# Fitting a nanobody to a charged face of a DUF6972 protein

The target, a bacterial DUF6972 domain-containing protein, poses a problem of mixed chemistry. Its site is crowded with arginines, yet also offers glutamates, hydrophobic side chains and exposed backbone. A binder must pay for stripping water from these polar groups while fitting the surface between them.

Target sequence: MSGISRQITLDYRHVAKHLQDTPQMQRLLNRGIAAHVFKDEATMNRVAQAIIENGEFTGIIREYERYGMFFDEPVGYRISPDGSRIPLYYGEIKVNAHDQYHVIPRTRPSEE

Starting nanobody sequence: EVQLVESGGGLVQAGGSLRLSCVASGITIRYAQLAWYRQPPGNERDWVATIYEGWTWYADSVKGRFTVSRDNAKNTLYLQMNSLEPEDTATYYCWDVENDIWGQGTLVTVSS

Structure prediction before any mutation:
């Protein structure tokens, strides 16, 4: 695992939709869209830091560099519009052209 | 590039059935969050159904009558519409949630 060797900064615009019980999460559910959310902000920060240190580059999709890693325990949930949830074990950082990042819990790495 | 192309729309009598298709390229639909939306004449787009991995979700107005499914080998999303009602008249779109890509739409007209 190689991690991310350059300085990157958190893109706050994407934080709330990836945390449980936010208005941003609820807007996704109201539109019939499953939400990918971390257990809490502490988990989000821990996952982001782990990926920065040890994550694997998985490619560039739609202008974002992608880095990620699997975790031994769930880091978050996919919450469906009906309220059901499944555990998520993969964290992914997306880095835009301005070296801003956000982190998303997922089942597996993003694909083209 | 990601592309979505809907087909299968047409004119059908109330109580009838249609199957819509959405052929995807540039993504592997097995892992994608994909949704069907519809836009009735003169109205805004409404959510119809979502499929994500092994889970499906439906709007209350279509539950029990519509079934979303996919064929991973053909990279194609389907919407089976049964017991059609005039209120189902709309242009139907498929949507790739992560990439924010919409198809061109296919018109369904249900006559009484």
């Amino acid at each position: 695992m190689s991690g991310i060797s350059r300085q990157i900064t958190l893109d706050y615009r994407h934080v709330a939709k990836h945390l449980q019980d936010t208005p941003q999460m609820q807007r996704l559910l109201n539109r019939g869209i499953a939400a990918h959310v971390f257990k809490d902000e502490a988990t989000m920060n821990r996952v982001a830091q782990a990926i920065i240190e040890n994550g694997e580059f998985t490619g560039i999709i739609r202008e974002y560099e992608r880095y990620g890693m699997f975790f031994d325990e769930p880091v978050g949930y996919r919450i469906s519009p009906d309220g059901s949830r499944i555990p998520l074990y993969y964290g992914e950082i997306k880095v835009n052209a301005h070296d801003q990042y956000h982190v998303i819990p997922r089942t597996r790495p993003s694909e083209e | 590039e990601v592309q979505l192309v809907e087909s299968g729309g047409g004119l059908v009598q109330a109580g009838g059935s249609l199957r819509l298709s959405c052929v995807a390229s540039g993504i592997t639909i097995r892992y994608a969050q994909l949704a069907w939306y519809r836009q009735p004449p003169g109205n805004e787009r409404d959510w119809v159904a979502t499929i994500y991995e092994g889970w499906t979700w439906y709007a209350d107005s279509v539950k029990g009558r519509f079934t979303v499914s996919r064929d991973n080998a053909k990279n194609t999303l389907y919407l089976q519409m049964n017991s059609l009602e005039p209120e189902d008249t709309a242009t139907y779109y498929c949507w790739d949630v992560e990439n924010d890509i919409w198809g061109q739409g296919t018109l369904v007209t249900v006559s009484s």

All structures and outcomes here are computed predictions of the interface, not measurements. Numbering runs sequentially along each chain rather than following an antibody scheme. Edits are always in the binder, and each mutant is built on and compared with the best design so far.

## CDR2 and its neighbours in CDR1

The first mutant combines Gly26Trp, Tyr31Met and Glu53Tyr, and it ranks lower. It gives up a CDR1 ring resting against target Glu111 and a CDR2 carboxylate paired with target Arg78 and Arg108. It has no reliable placement, so its new contacts are unknown.

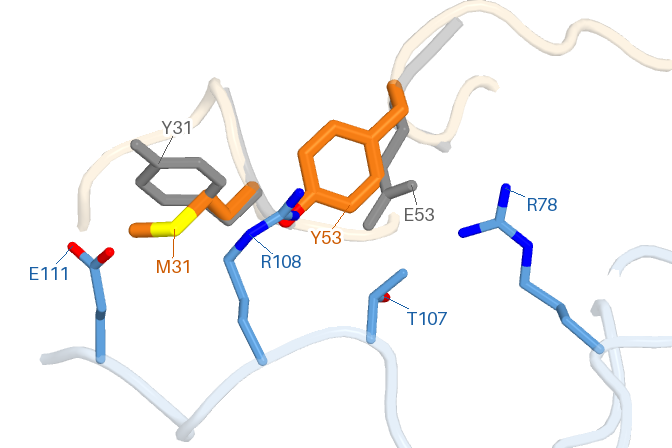
Glu53Tyr and Tyr31Met are overlaid on the earlier pose near target Arg78, Arg108 and Glu111, with old side chains gray, new ones orange and target residues blue. Dashes in these pictures mark polar contacts in a single prediction; the description keeps to bonds found in a majority of the models.

With Ile27Tyr and Glu53Tyr, the modelled interaction gets much weaker. Binder Ile27 only grazes target Glu112 beforehand, and the placement is again uncertain. Losing the same salt bridges may matter in this setting, though neither mutant isolates that loss.

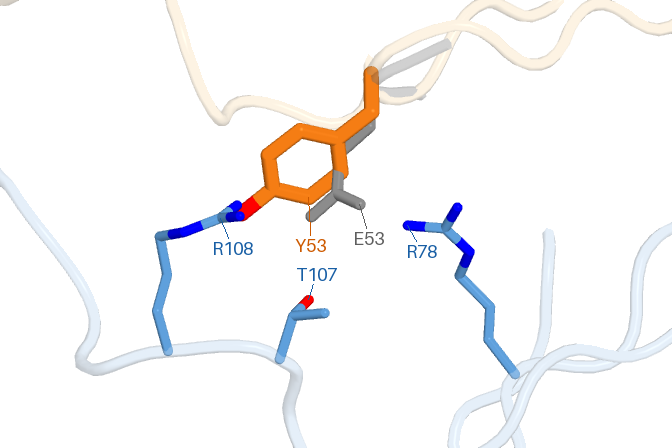
Glu53Tyr is overlaid on the earlier pose beside target Arg78, Thr107 and Arg108.

Gln33Phe with Trp57Tyr ranks far lower, with no dependable pose. Binder Gln33 hydrogen-bonds to the backbone of target Ala34, which a phenylalanine side chain cannot do. Tyrosine also offers less surface than binder Trp57 lays against target Ser80 and Pro81.

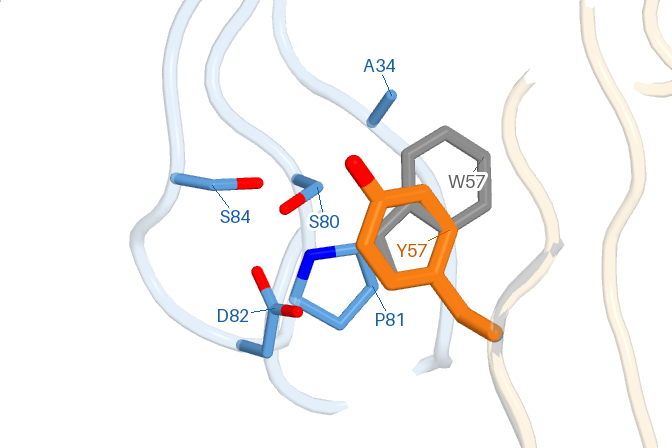
Trp57Tyr is overlaid on the earlier pose near target Ala34, Ser80 and Pro81.

The combination of Tyr31Asn, Gln33Phe and Trp57Tyr also ranks far lower and cannot be placed reliably. Since the last two edits already fare badly together, this says little about removing the ring beside target Glu111.

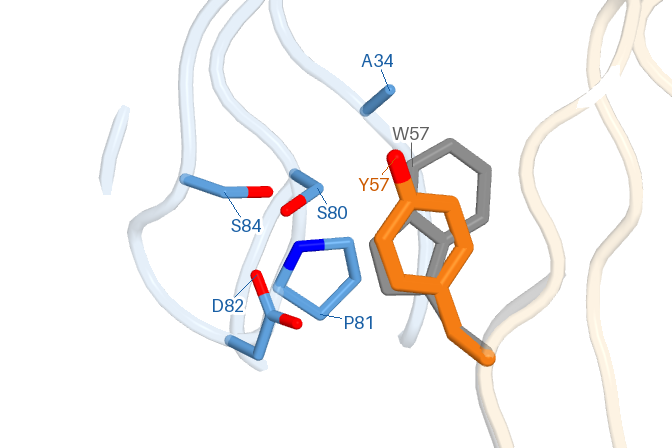
Trp57Tyr, overlaid on the earlier pose, appears with target Ser80, Pro81 and Asp82.

## CDR1 at the target's tail, CDR2 at its strands

Thr28Ser and Gly54Asp make the modelled interaction much stronger, and both are carried forward. Where threonine only brushes the target's tail, binder Ser28 forms a backbone-to-backbone hydrogen bond with target Glu112. Binder Asp54 has no steady partner, although its charge may suit the basic surroundings. Elsewhere, binder Trp47 gains a bond to the backbone of target Gly32, and binder Trp55 reaches target Ser80 and Ser84. The fit seems to settle broadly, and neither edit can take sole credit.

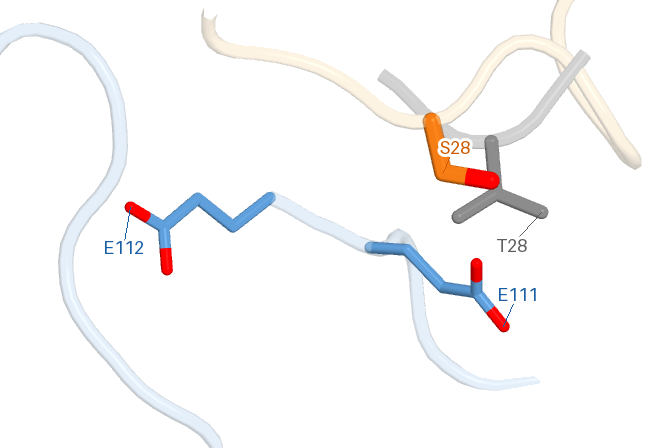
Thr28Ser is shown beside target Glu111 and Glu112.

The mutant carrying Gly26Ile, Tyr31Ile, Trp55Phe and Ile101Val ranks lower. Binder Trp55 covers target Arg78, Ser80 and Ser84 through Ile86, whereas phenylalanine just skims Arg78. Binder Ile31 keeps target Glu111 but loses Arg108, binder Val101 loses target Arg62, and binder Ile26 adds nothing. Surface lost without replacement is a plausible explanation.

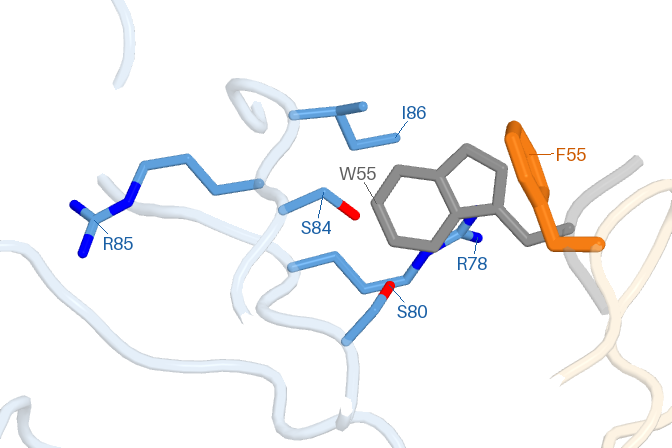
Trp55Phe is shown with target Arg78, Ser80, Ser84, Arg85 and Ile86.

After Ile27Val, Ser28Leu and Tyr52Arg, the modelled interaction is much weaker and the pose unresolved. The first two alter residues touching target Glu112. Binder Tyr52 hydrogen-bonds to target His36 and leans on Ala34 and Arg78, so an arginine in its place could meet charge repulsion.

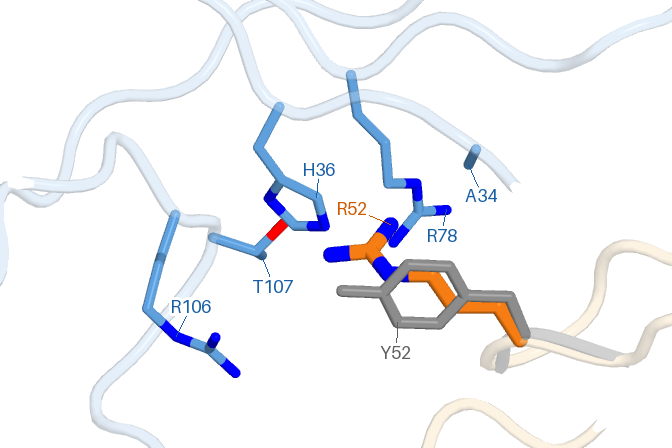
Tyr52Arg is overlaid on the earlier pose among target Ala34, His36, Arg78 and Arg106.

Together, Tyr31Asn, Gln33Met, Tyr52Asp and Trp57Phe rank far lower. They remove the ring against target Arg108 and Glu111 and the amide bonded to target Ala34, and shrink the side chains facing target His36 and Pro81. Without a trustworthy pose, the cost cannot be divided among them.

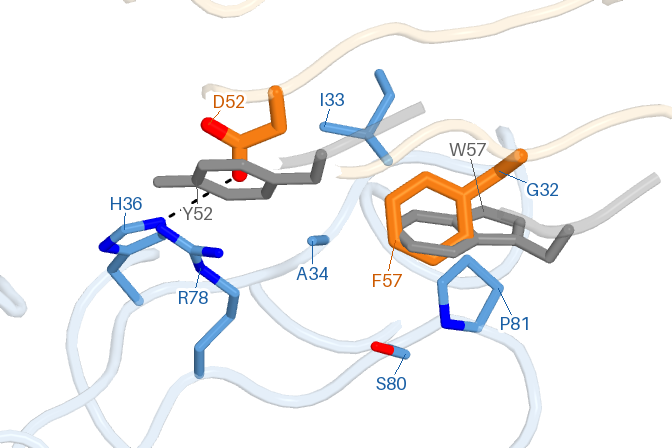
Trp57Phe and Tyr52Asp are shown near target Ala34, His36, Arg78, Ser80 and Pro81.

Ser28Leu, Tyr31Trp, Trp55Ala and Trp57Tyr leave the modelled interaction much weaker, with no clear placement. Both CDR2 tryptophans covering the region around target Ser80 go at once, while bulkier side chains arrive by the target's tail. Either change could be responsible.

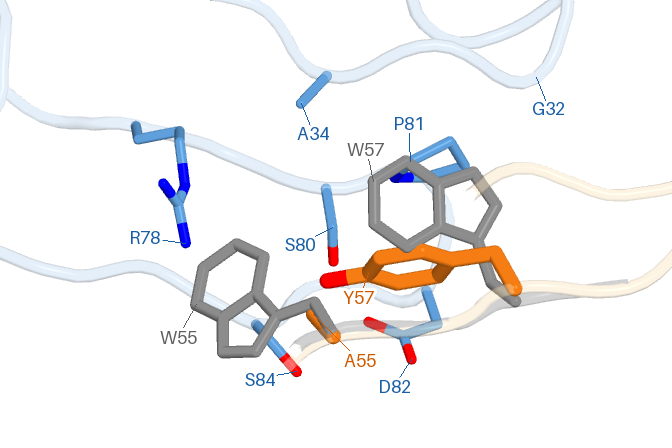
Trp57Tyr and Trp55Ala are overlaid on the earlier pose near target Arg78, Ser80, Pro81 and Ser84.

Ile27Lys plus Tyr52Gln ranks far lower. Lysine could in principle pair with target Glu112, which the isoleucine touches, and glutamine could replace tyrosine's bond to target His36. No credible pose emerges to support either idea.

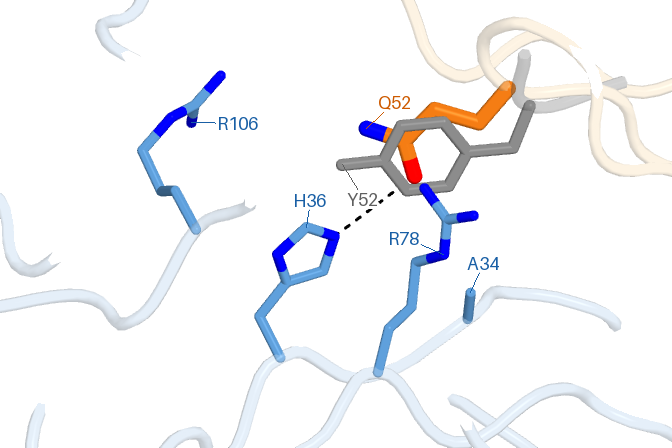
Tyr52Gln is shown with target Ala34, His36, Arg78 and Arg106.

## CDR3 and the basic patch

With Ile27Gly, Tyr52Asp and Asn99Asp, the modelled interaction gets stronger, and this becomes the best design so far. Binder Asp99 turns a simple contact with target Arg62 into a salt bridge. Binder Asp52 keeps the bond to target His36 without the ring, and binder Gly27 trades target Glu112 for a faint touch on Arg62. The pose shifts, bonding the backbone of binder Ser28 to target Arg62 but breaking the bridge from binder Glu53 to target Arg78. Better charge matching may outweigh such losses. Tyr52Asp also appears in a much lower-ranked mutant above, so an edit's companions matter.

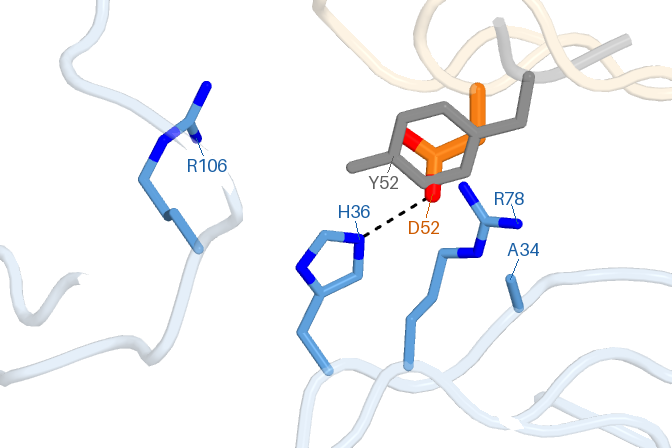
Tyr52Asp is shown beside target Ala34, His36, Arg78 and Arg106.

Gly27Tyr, Glu53Lys, Asp96Asn and Glu98Met send the design far lower in rank, in a different pose. Gone are the salt bridges from binder Asp96 to target Arg62 and from binder Glu98 to target Arg66 and Lys94, along with binder Glu53's bond to target Thr107. Of the new residues, only binder Met98 finds steady partners, at target Ala34, Arg78 and Arg106. Stripping negative charge opposite a basic surface is a likely cause.

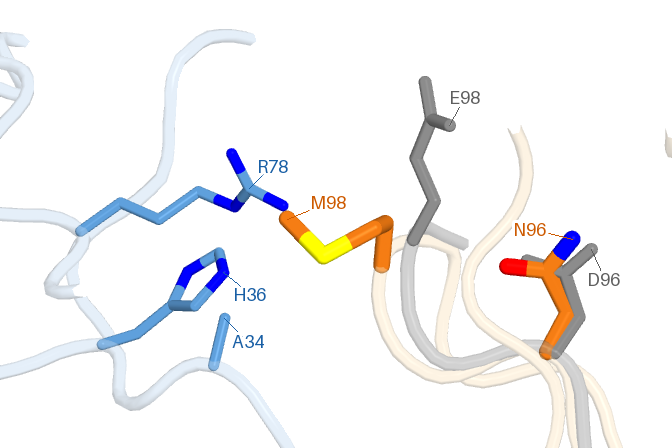
Glu98Met and Asp96Asn are shown with the old binder overlaid on the new pose, near target Ala34, His36 and Arg78.

For Tyr31Thr, Gln33Trp, Asp96Glu and Glu98Thr, the modelled interaction is much weaker and the placement doubtful. Position 96 keeps its charge, but threonine cannot bridge to target Arg66 and Lys94. The CDR1 edits also remove the ring by target Arg108 and may crowd target Ile33 and Ala34.

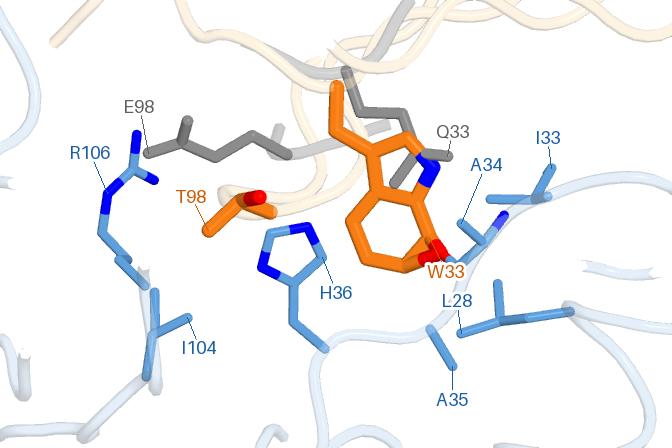
Gln33Trp and Glu98Thr are shown near target Ile33, Ala34, His36 and Arg106.

Ala32Lys with Glu98Asp ranks far lower. The shorter binder Asp98 switches its salt bridge to target Arg106, while binder Asp99 picks up target Arg66. Binder Lys32, replacing an alanine that scarcely meets target Arg62, brings positive charge close to Arg66, and binder Asp96 loses its bridge to Arg62. Repulsion may contribute, though the lysine is not tested alone.

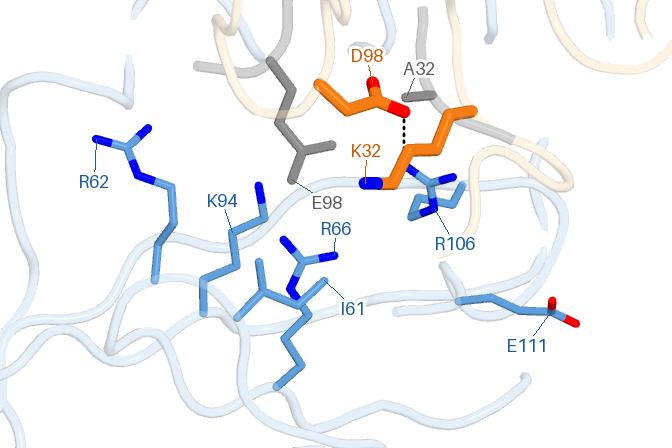
Glu98Asp and Ala32Lys are shown among target Arg62, Arg66, Lys94 and Arg106.

## The rim around target Thr107, Ile61 and Glu111

Glu53Trp and Glu98Asp weaken the modelled interaction greatly, leaving no reliable pose. One replaces the carboxylate bonded to target Thr107 with a bulky ring, and the other shortens the reach toward target Arg66 and Lys94.

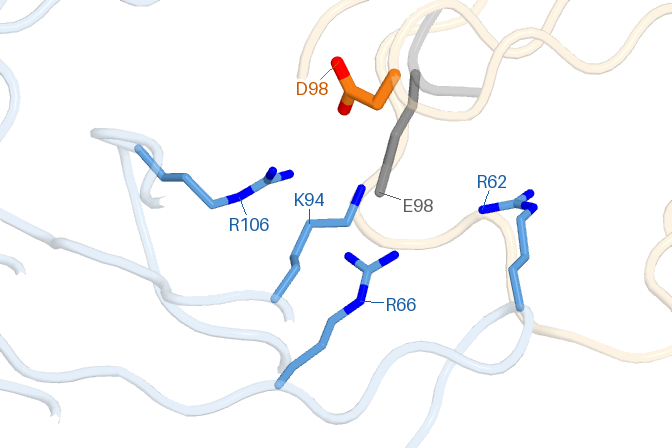
Glu98Asp is shown with target Arg62, Arg66, Lys94 and Arg106.

The set of Gly27Phe, Glu53Trp, Trp55Ala and Glu98Asp ranks higher, and all four are kept. Binder Phe27 finds a hydrophobic partner in target Ile61, and binder Trp53 rests against target Thr107. Binder Asp98 bridges to target Arg106 and bonds through its backbone to Lys94. Binder Trp55 touches only target Arg78 by this stage, so alanine gives up little. Relative to the previous mutant, Gly27Phe and Trp55Ala make the difference, singly or together, perhaps by adding an anchor and making room in CDR2.

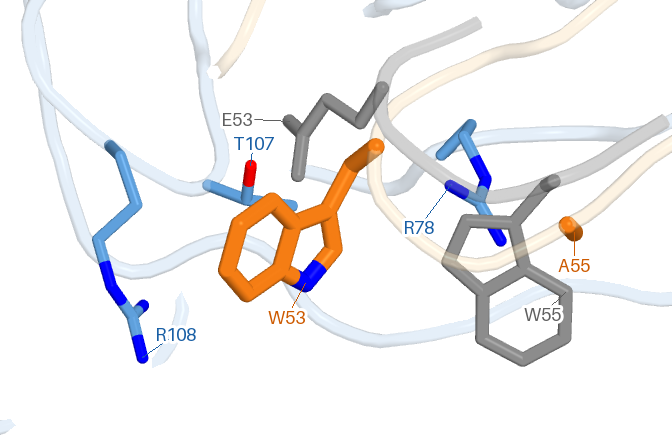
Glu53Trp and Trp55Ala are shown near target Arg78, Thr107 and Arg108.

Ser28Asn and Trp53Tyr strengthen the modelled interaction and are carried forward. Binder Asn28 makes the same backbone and side-chain bonds to target Glu111 as serine, and binder Tyr53 stays against target Thr107. The contacts do not explain the gain.

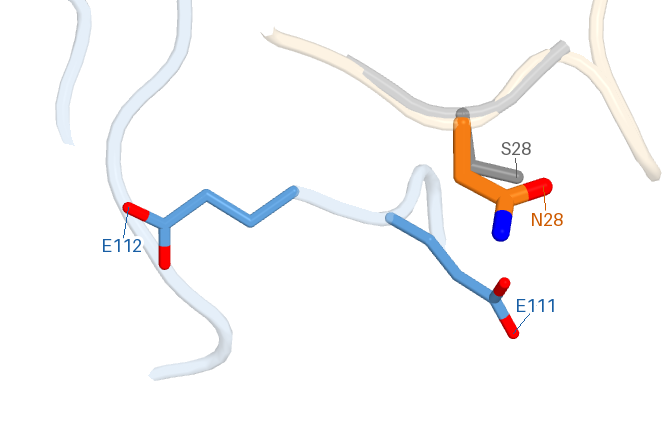
Ser28Asn is shown beside target Glu111 and Glu112.

## The whole interface

That last mutant is the best overall and ranks far higher than the start, with a confidently predicted interface.

Final nanobody sequence: EVQLVESGGGLVQAGGSLRLSCVASGFNIRYAQLAWYRQPPGNERDWVATIDYDATWYADSVKGRFTVSRDNAKNTLYLQMNSLEPEDTATYYCWDVDDDIWGQGTLVTVSS

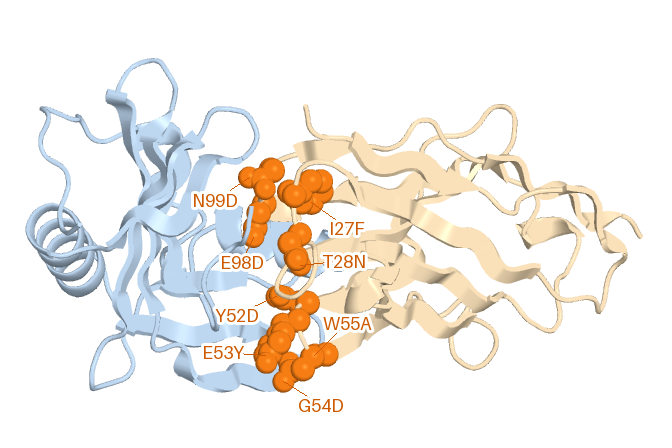
The final complex shows the target in pale blue, the binder in pale orange and side chains that differ from the start as orange spheres.

The predictions favor carboxylates facing the target's basic residues. Binder Asp98 pairs with target Arg106, binder Asp99 with target Arg66 and Lys94, and binder Asp54 with target Arg78, while binder Asp52 hydrogen-bonds to target His36.

They also favor aromatic and hydrophobic cover around those charges: binder Phe27 on target Ile61, Tyr31 on target Arg108 and Glu111, Tyr53 on target Thr107, Trp57 on target Ser80 and Pro81, and Trp95 and Val97 on target Ile33. Polar side chains suit binder positions 28, 33 and 50, which bond to target Glu111, Ala34 and Gly32 respectively.

The predictions argue against adding lysine or arginine opposite this face, removing CDR3's acids, or replacing binder Tyr31, Gln33 or Trp57, although that evidence comes entirely from combined edits. Positions 52, 53 and 55 appear to depend on their surroundings, so a substitution there is best judged again whenever the pose moves.